An exposed tryptophan on a β-strand was the landmark of this site on eukaryotic small nuclear ribonucleoprotein G. The binder was an antibody Fv, whose heavy (HC) and light (LC) chain residues were numbered sequentially along each chain.

Target: MSQPPELKKFMDKKLSLKLHGGRHVQGILWGFDPFVNLVIDECVEMTTSGQQNNIGMVVIQRNGIIMLEALERV

Starting design: VH: QVQLVQSGAEVKKPGASVKVSCKASGYTSYLDTFHWVRQAPGQGLEWMGRILPTYGLKKYAPRLQDRVTMTRDTSTSTVYMELSSLRSEDTAVYYCAREPFAIPEYWGQGTTVTVSS VL: DVVMTQSPLSLPVTLGQPASISCKSSQSVLFSSGINLLNWFQQRPGQSPRRLIYEASNRASGVPDRFSGSGSGTDFTLKISRVEAEDVGVYYCMQHLYSPKTFGQGTRLEIK

Modelled complex:
Amino acid sequence: MSQPPELKKFMDKKLSLKLHGGRHVQGILWGFDPFVNLVIDECVEMTTSGQQNNIGMVVIQRNGIIMLEALERV
Amino acid sequence: QVQLVQSGAEVKKPGASVKVSCKASGYTSYLDTFHWVRQAPGQGLEWMGRILPTYGLKKYAPRLQDRVTMTRDTSTSTVYMELSSLRSEDTAVYYCAREPFAIPEYWGQGTTVTVSS
Amino acid sequence: DVVMTQSPLSLPVTLGQPASISCKSSQSVLFSSGINLLNWFQQRPGQSPRRLIYEASNRASGVPDRFSGSGSGTDFTLKISRVEAEDVGVYYCMQHLYSPKTFGQGTRLEIK
């Protein structure tokens, strides 16, 4: 499958992602590949203490994602 | 240390195209992104678009999206901006800038493009 | 497009005195709690822009501590505590939460 249509709706939208290991990040979907690896811009990781770390642009692999949620209207 | 070196000044006629290059040297990260920003004489800064060379991912300012093309050559650490259907209002200095996280943003020296009849 | 509005557009300042530049955005640029995607750039005469402040209040590497940024949401301020001759130039705010990324009109700082 080349690209799932649902990811196109999320382009340029702020997302919340729950990752394996209890990690939670927010970022802007900048792009994705056919294997649903996501390029996330302005990726911010939320710590349990409430501290936020902007880690910039990252690639998040499909198998590392538990849940993905749009924080803006799609 | 990072240096961005841009191609030299260009003089073009209305209706032509221009292609400006920006070569990164000294250090590269595979997730570095590059912006193109222009400045008409005596005017402010206008964001034109952004490219992530490793993935070939691009975002263009909507006002320019029909005329701008951004490309890359990862083997030479070079990004390009091509602007077609030039008009006199496109006369400007064109800057590339690199925005790696945790590393200070770096700007090229600028490329003057003059569009005149 | 998010419109960034700076004031004043021209700022004559006496050497050694403070300067303050306002930037207001037409939409909030608060990305997450405490993180505003708002940069300040300085462009000295004849030079490329350089980043002074990122995320509204953090100084970029090599920027003197007389520069400080503040604000959140839609209202932002760049302050220079004691203006020096090398501070002459044009200052721009830029938001990068929304596409297209947009700059303010610029504030020209001059020594009077």
């Amino acid at each position: 499958m080349s690209q799932p249509p649902e990811l196109k709706k999320f382009m340029d939208k702020k997302l919340s992602l729950k990752l394996h290991g209890g990690r939670h990040v927010q970022g802007i979907l900048w792009g994705f590949d056919p294997f649903v690896n996501l390029v996330i811009d302005e990726c911010v990781e939320m710590t349990t203490s409430g501290q936020q770390n902007n880690i910039g642009m990252v690639v998040i692999q499909r198998n590392g994602i538990i849940m993905l949620e749009a924080l803006e209207r799609v | 240390q990072v240096q961005l070196v841009q191609s030299g000044a260009e003089v073009k006629k209305p209706g032509a195209s221009v292609k400006v290059s920006c070569k990164a040297s000294g250090y590269t990260s595979y997730l570095d992104t590059f912006h193109w920003v222009r400045q008409a004489p005596g005017q402010g800064l206008e964001w034109m678009g952004r490219i992530l060379p490793t993935y070939g991912l691009k975002k263009y300012a909507p006002r320019l999206q029909d005329r701008v093309t951004m490309t890359r050559d990862t083997s030479t650490s070079t990004v390009y901006m091509e602007l077609s259907s030039l008009r006199s209002e496109d006369t400007a200095v064109y800057y590339c800038a690199r925005e790696p996280f945790a590393i200070p943003e770096y700007w090229g020296q600028g490329t003057t493009v003059t569009v005149s009849s | 497009d998010v419109v960034m509005t700076q004031s004043p557009l021209s700022l004559p300042v006496t050497l050694g005195q403070p300067a303050s530049i306002s930037c207001k955005s037409s939409q909030s640029v608060l990305f997450s709690s405490g993180i505003n995607l708002l940069n300040w750039f300085q462009q000295r005469p004849g030079q490329s822009p350089r980043r002074l402040i990122y995320e509204a209040s953090n100084r970029a590497s090599g920027v003197p501590d007389r520069f400080s940024g503040s604000g959140s949401g839609t209202d932002f301020t760049l302050k220079i505590s004691r203006v020096e001759a090398e501070d002459v130039g044009v200052y721009y705010c830029m938001q990068h939460l929304y596409s297209p990324k947009t700059f303010g009109q610029g504030t020209r700082l001059e020594i009077k």

All structures and binding outcomes were computational predictions, made in silico rather than measured.

At the start, HC T33, R50, L52 and L57 surrounded that tryptophan, target W30, while HC R50 and K59 formed salt bridges with target D41 and D12, respectively. CDR-L1 covered a second patch around target K14, E42, V44 and Q52.

## Variant 1

HC Y55->W made the design far less likely to bind, by the model. The CDR-H2 tyrosine had rested on target V39 and V59, and the variant could not be placed reliably. The larger ring may have been hard to accommodate in these surroundings. The starting sequence remained the working design.

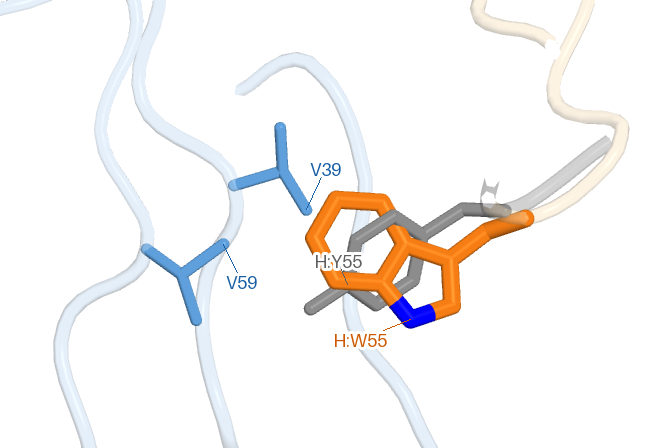
HC Y55->W overlaid on the earlier pose, with the old side chain gray, the new one orange, and target V39 and V59 blue. Dashes in these pictures mark polar contacts in a single prediction; some don't hold up in repeat predictions, and the text doesn't count them.

## Variant 2

With HC I51->L + LC I35->V, predicted binding became much less likely. HC I51 had only grazed target W30, whereas LC I35 had packed against target V44. No dependable pose emerged. Valine may have shortened a useful hydrophobic contact, or leucine may have disturbed CDR-H2. Neither edit was kept.

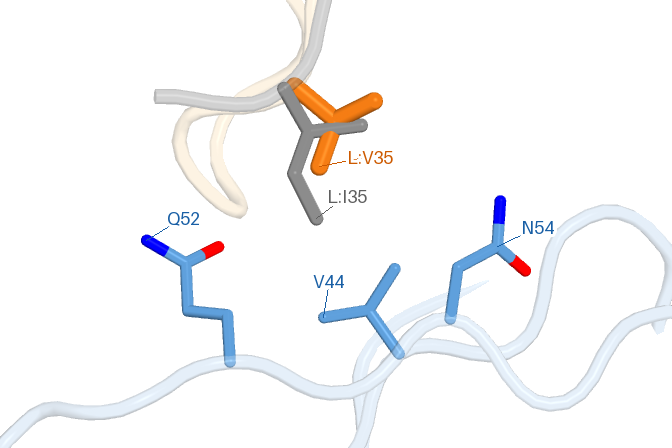
LC I35->V on the earlier pose, near target V44, Q52 and N54.

## Variant 3

The model rated HC R50->H + LC S32->R + LC L37->K + LC L97->I far less likely to bind, and found no convincing complex. HC R50 had both packed against target W30 and paired with D41, a double role that the shorter, mostly neutral histidine would struggle to fill. LC S32 had hydrogen-bonded to target Q52, LC L37 had met E42 and LC L97 had brushed I28, so the cause could have lain in either chain.

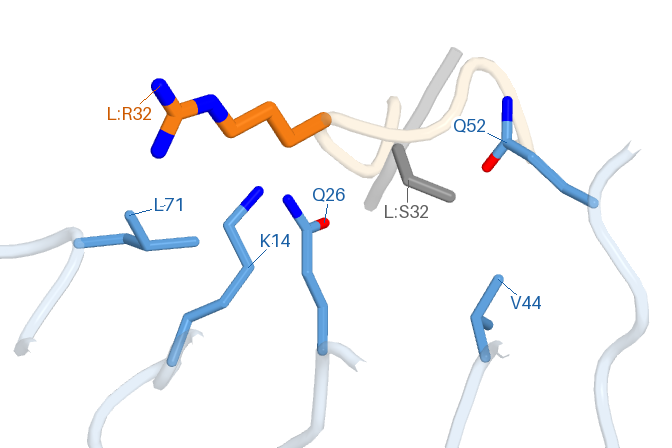
LC S32->R on the earlier pose, among target K14, Q26, V44, Q52 and L71.

## Variant 4

LC F31->R + LC S32->D + LC L37->W + LC L97->F sharply lowered the modelled chance of binding. LC F31 had lain across target K14, G27, I28, E42 and V44, with a backbone hydrogen bond to K14. The variant, whose placement was uncertain, put charges at that position and its neighbor and added bulk near target E42 and I28. Any of these could have spoiled the fit.

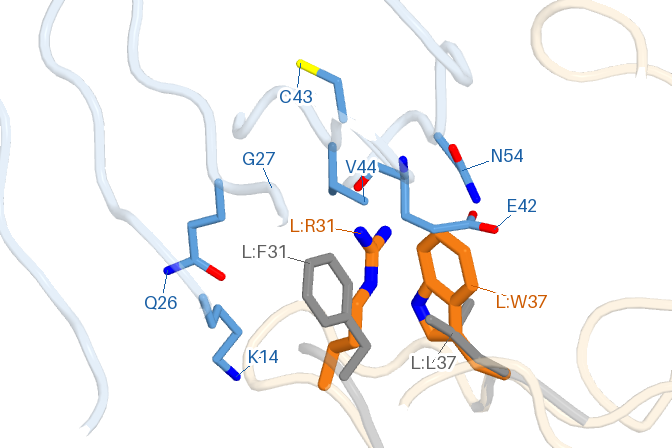
LC F31->R + LC L37->W on the earlier pose, with target K14, G27, E42, V44 and N54.

## Variant 5

On its own, LC F31->L left the design far less likely to bind in the model, with no trustworthy pose. Leucine preserved hydrophobicity but lacked the flat ring that had covered target G27 and its neighbors. Glycine leaves a strand's backbone open to such a ring, so shape probably mattered here as well as greasiness.

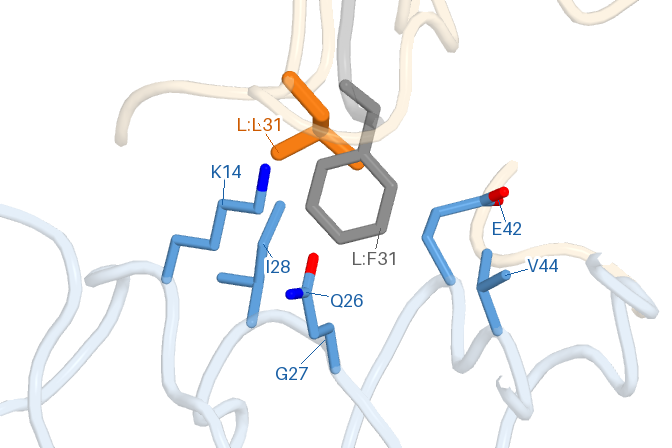
LC F31->L beside target K14, Q26, G27, I28, E42 and V44.

## Variant 6

After HC L52->W, binding was predicted to be much less likely. The leucine had fitted against target W30 and M57, and the variant had no settled orientation on the target. A second tryptophan may simply have been too large for the space beside the target's own.

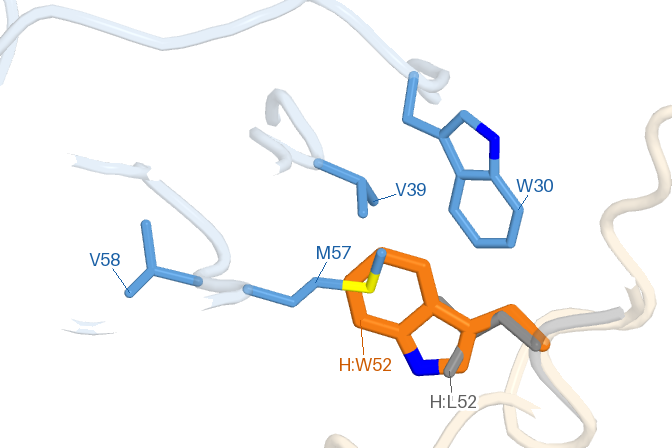
HC L52->W on the earlier pose, against target W30, V39, M57 and V58.

## Variant 7

LC F31->Q + LC S33->A was less likely to bind, by the model, and gave no reliable complex. Glutamine put a flexible, polar side chain where the ring had packed. Alanine could in principle have preserved the backbone hydrogen bond from LC S33 to target Q52, which made the missing ring the likelier cause, though the edits were not separated.

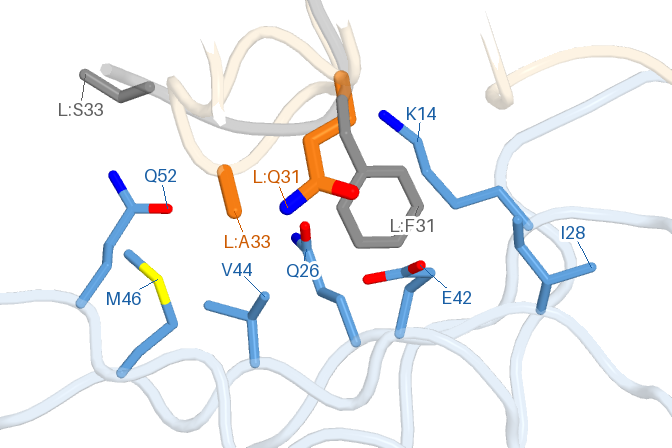
LC F31->Q + LC S33->A on the earlier pose, facing target K14, I28, E42, V44 and Q52.

## Variant 8

HC L57->G cut the predicted likelihood of binding steeply. This CDR-H2 leucine had spanned target W30 and V39, and without it the model could not position the antibody with confidence. Glycine presumably removed that hydrophobic cover and may also have loosened the loop.

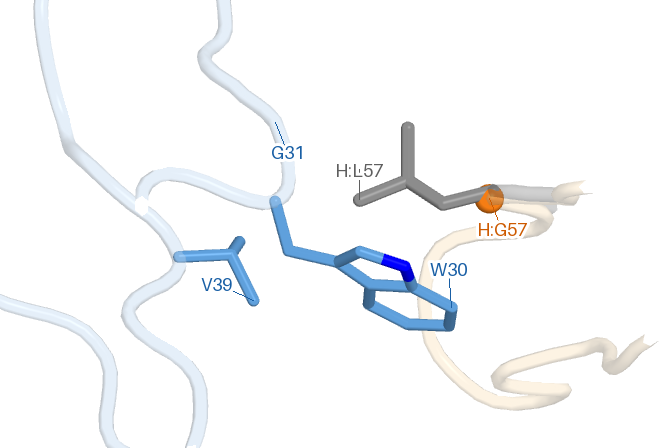
HC L57->G on the earlier pose, over target W30, G31 and V39.

## Variant 9

HC L52->D + HC Y55->F + LC S33->G + LC L97->K came out of the model far less likely to bind. No firm pose was available, but aspartate was a plausible culprit, bringing a charge to the nonpolar surface of target W30 and M57. The other edits removed a hydroxyl near target V39 and V59, added flexibility near Q52 and placed a charge near I28. The working design was still the starting sequence.

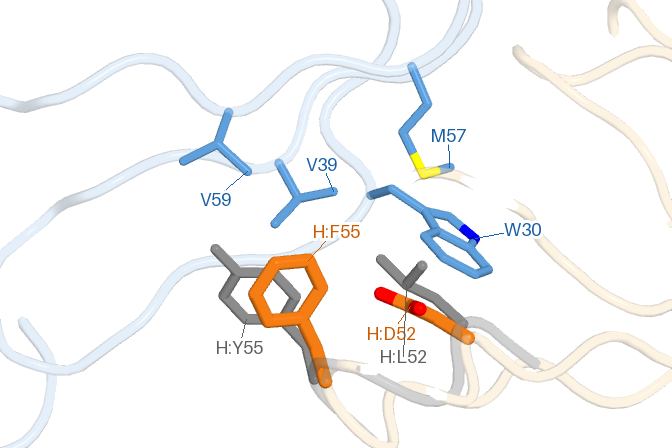
HC Y55->F + HC L52->D on the earlier pose, with target W30, V39, M57 and V59.

## Variant 10

LC S33->P made binding more likely, by the model, and entered the working design. The serine's backbone hydrogen bond to target Q52 gave way to a glancing contact, and HC T33 lost its packing against target W30. The contacts therefore did not explain the gain. Proline may have stiffened CDR-L1 in a useful shape.

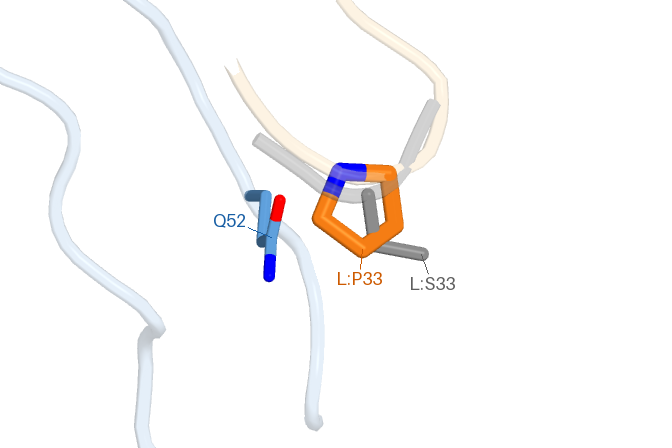
LC S33->P next to target Q52.

## Variant 11

With HC F101->K + LC F31->K, the model judged binding far less likely than for the new working design, and no clear pose remained. HC F101 in CDR-H3 had lain against target I55 and G56, while LC F31 had still covered the patch around target G27. Lysine at LC position 31 might have been expected to suit nearby target E42, but any attraction apparently failed to make up for losing both rings.

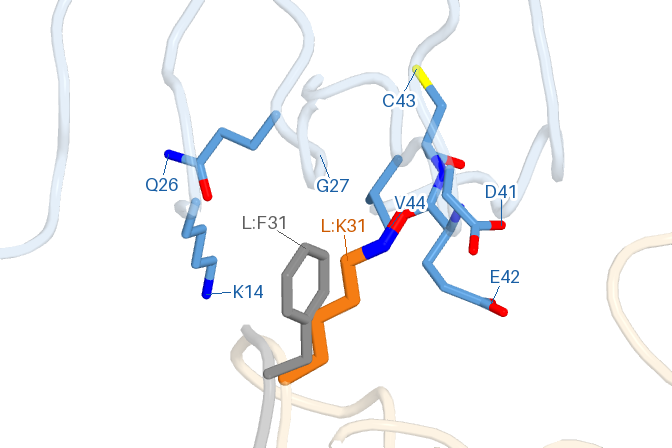
LC F31->K among target K14, G27, D41, E42 and V44.

## Variant 12

HC F101->V + LC L37->F reduced the computed likelihood of binding and was dropped. Valine still packed against target G56 but no longer against I55, and the new phenylalanine met target E42 as leucine had. LC F31 traded target E42 for Q26, HC T33 traded M57 for W30, and HC Y55 gained V39. The bulkier LC residue may have nudged LC F31, but either edit could have been responsible.

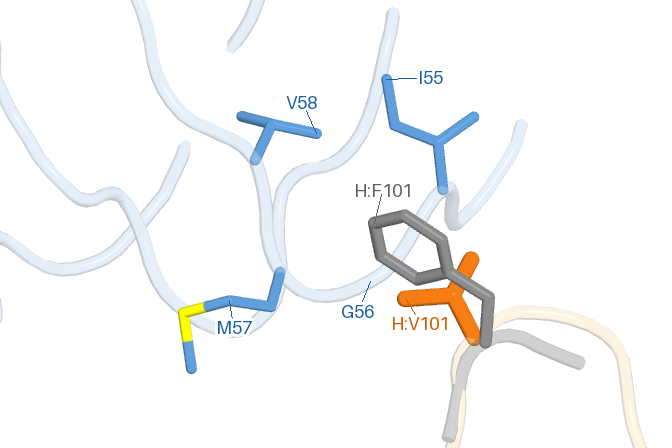
HC F101->V beside target I55, G56, M57 and V58.

## Variant 13

The model found HC K58->I + HC F101->P more likely to bind, and both edits were carried forward. HC position 58 only skimmed target W30, before and after. Proline replaced the ring's packing against target I55 and G56 with faint contacts there and at M57. With no added packing to explain the result, a better-shaped CDR-H3 or CDR-H2 was one possibility.

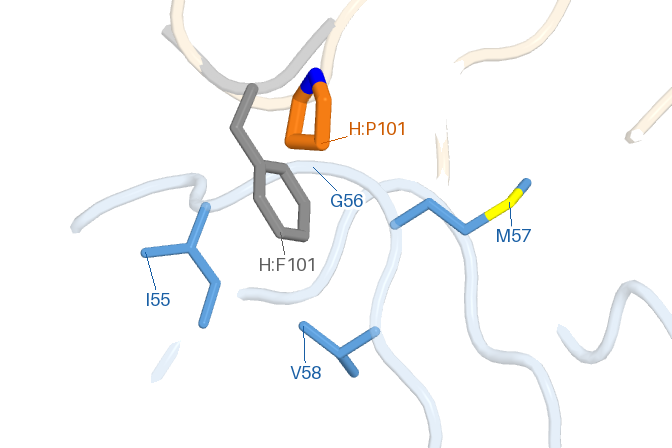
HC F101->P alongside target I55, G56, M57 and V58.

## Variant 14

HC Y30->I + HC P101->K + HC P104->S + LC P33->N was predicted to be far less likely to bind. HC positions 30 and 104 had no lasting target contact in either form, and the lysine merely brushed the surface. The asparagine packed against target Q52 and made a backbone hydrogen bond to it, LC S32 bonded to target Q26, and LC L97 reached K14. However, LC F31 lost its backbone bond to target K14 and its packing against E42. That disturbance, or the removal of three prolines, may have outweighed the new contacts.

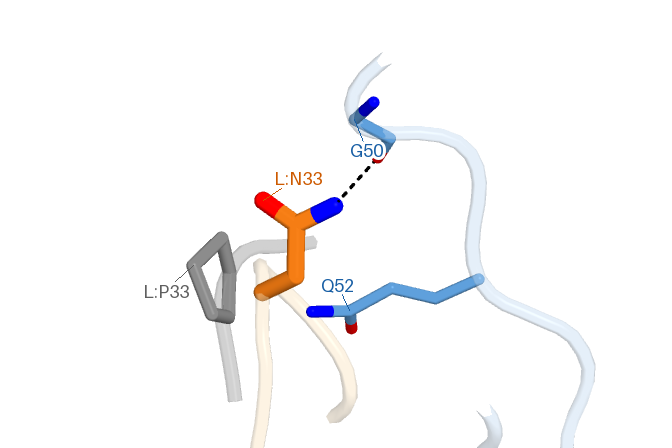
LC P33->N near target G50 and Q52.

## Variant 15

For HC L52->I + HC Y55->P + HC L57->T + LC I35->L, the modelled odds of binding fell a long way, and no credible pose was found. The HC residues had together covered target W30, G31, V39, M57 and V59, and LC I35 had rested on V44. Adding β-branched residues and a proline probably reshaped the hydrophobic face of CDR-H2, although no edit was isolated. The working design stayed as it was.

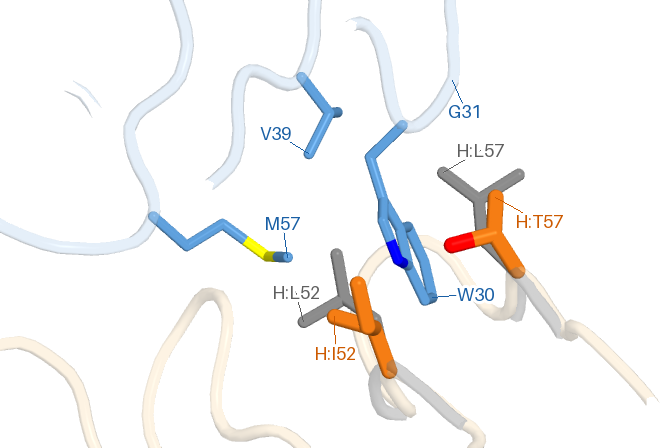
HC L57->T + HC L52->I on the earlier pose, with target W30, G31, V39 and M57.

## Variant 16

HC Y55->W + HC I103->T + LC S32->T + LC G34->N raised the predicted likelihood of binding and became the working design. Where HC Y55 had packed only against target V59, tryptophan also reached F32, D33, N37 and V39. LC T32 turned light touches into packing against target Q26, V44 and M46, plus a hydrogen bond to Q52. LC N34, unlike the glycine, packed against Q52 and formed a backbone hydrogen bond with it. HC position 103 stayed out of steady contact.

Elsewhere, LC I35 gained target N54, HC T33 shifted from target M57 to W30, and HC K59 lost its contacts with W30. The same tryptophan edit had fared very poorly alone in variant 1, so its effect seemed to depend on the surrounding sequence, and no single edit could be credited.

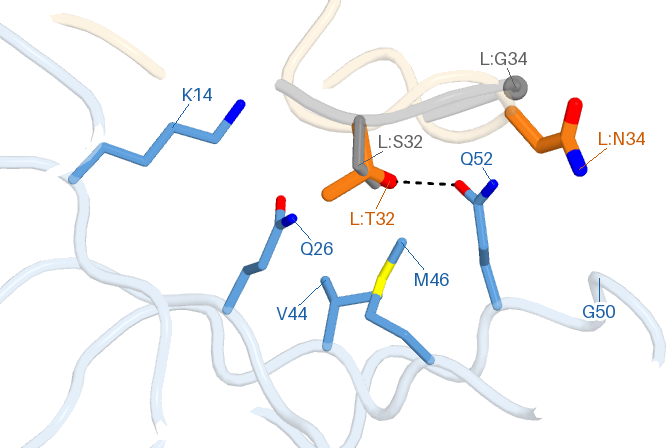
LC S32->T + LC G34->N with target Q26, V44, M46 and Q52.

## Variant 17

HC S29->L + HC A102->V left binding about as likely as before, by the model, and was not adopted. HC position 29 made no steady contact either way, and HC position 102 went from grazing target N54 and G56 to grazing I55. Extra hydrophobic bulk at the rim seemed to have little to pack against.

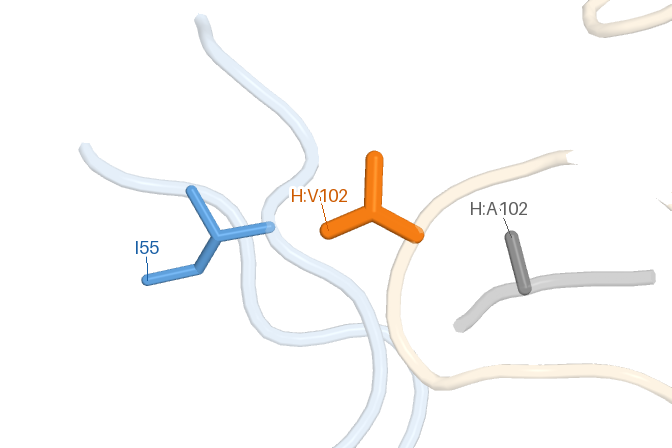
HC A102->V near target I55, with the old binder overlaid on the new pose.

## Variant 18

HC L31->V + LC F31->G + LC N34->G + LC L97->V made predicted binding far less likely and left the pose unresolved. The glycines removed the ring over target G27 and the side chain against Q52, probably loosening CDR-L1 too. The valines shortened HC L31, which had lain along target M57, V58 and V59, and LC L97, at the edge of I28. Losing the ring fitted variant 5, though the other edits may have contributed.

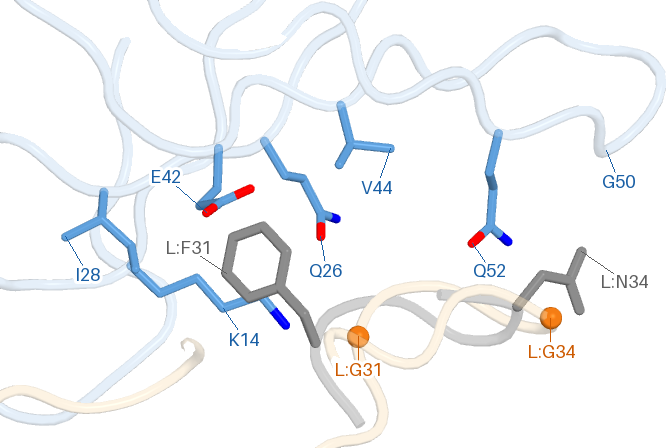
LC F31->G + LC N34->G on the earlier pose, facing target K14, I28, E42, V44 and Q52.

## The final design and what the target favored

Variant 16 was the best design, carrying HC Y55->W + HC K58->I + HC F101->P + HC I103->T + LC S32->T + LC S33->P + LC G34->N. By the model it was far more likely to bind than the start, with moderate confidence in its interface.

Final design: VH: QVQLVQSGAEVKKPGASVKVSCKASGYTSYLDTFHWVRQAPGQGLEWMGRILPTWGLIKYAPRLQDRVTMTRDTSTSTVYMELSSLRSEDTAVYYCAREPPATPEYWGQGTTVTVSS VL: DVVMTQSPLSLPVTLGQPASISCKSSQSVLFTPNINLLNWFQQRPGQSPRRLIYEASNRASGVPDRFSGSGSGTDFTLKISRVEAEDVGVYYCMQHLYSPKTFGQGTRLEIK

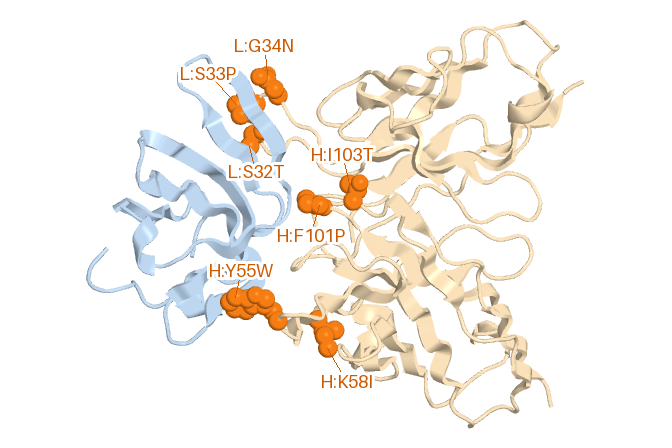
The final complex, with the target pale blue, the binder pale orange and side chains that differ from the start as orange spheres.

The predictions favored two hydrophobic anchors: phenylalanine at LC 31 over target G27 and its neighbors, and leucines at HC 52 and 57 around target W30. Single edits supported each of these positions. Basic residues at HC 50 and 59 complemented target D41 and D12, though neither was tested alone.

Around the anchors, the model preferred proline at LC 33 and, within combined edits, proline at HC 101, small polar residues at LC 32 and 34 facing target Q52, and tryptophan at HC 55 in the later sequence only. It disfavored replacing the LC 31 ring, enlarging HC 52 or stripping the side chain from HC 57, and every variant that put a charge in either anchor was predicted to be far less likely to bind.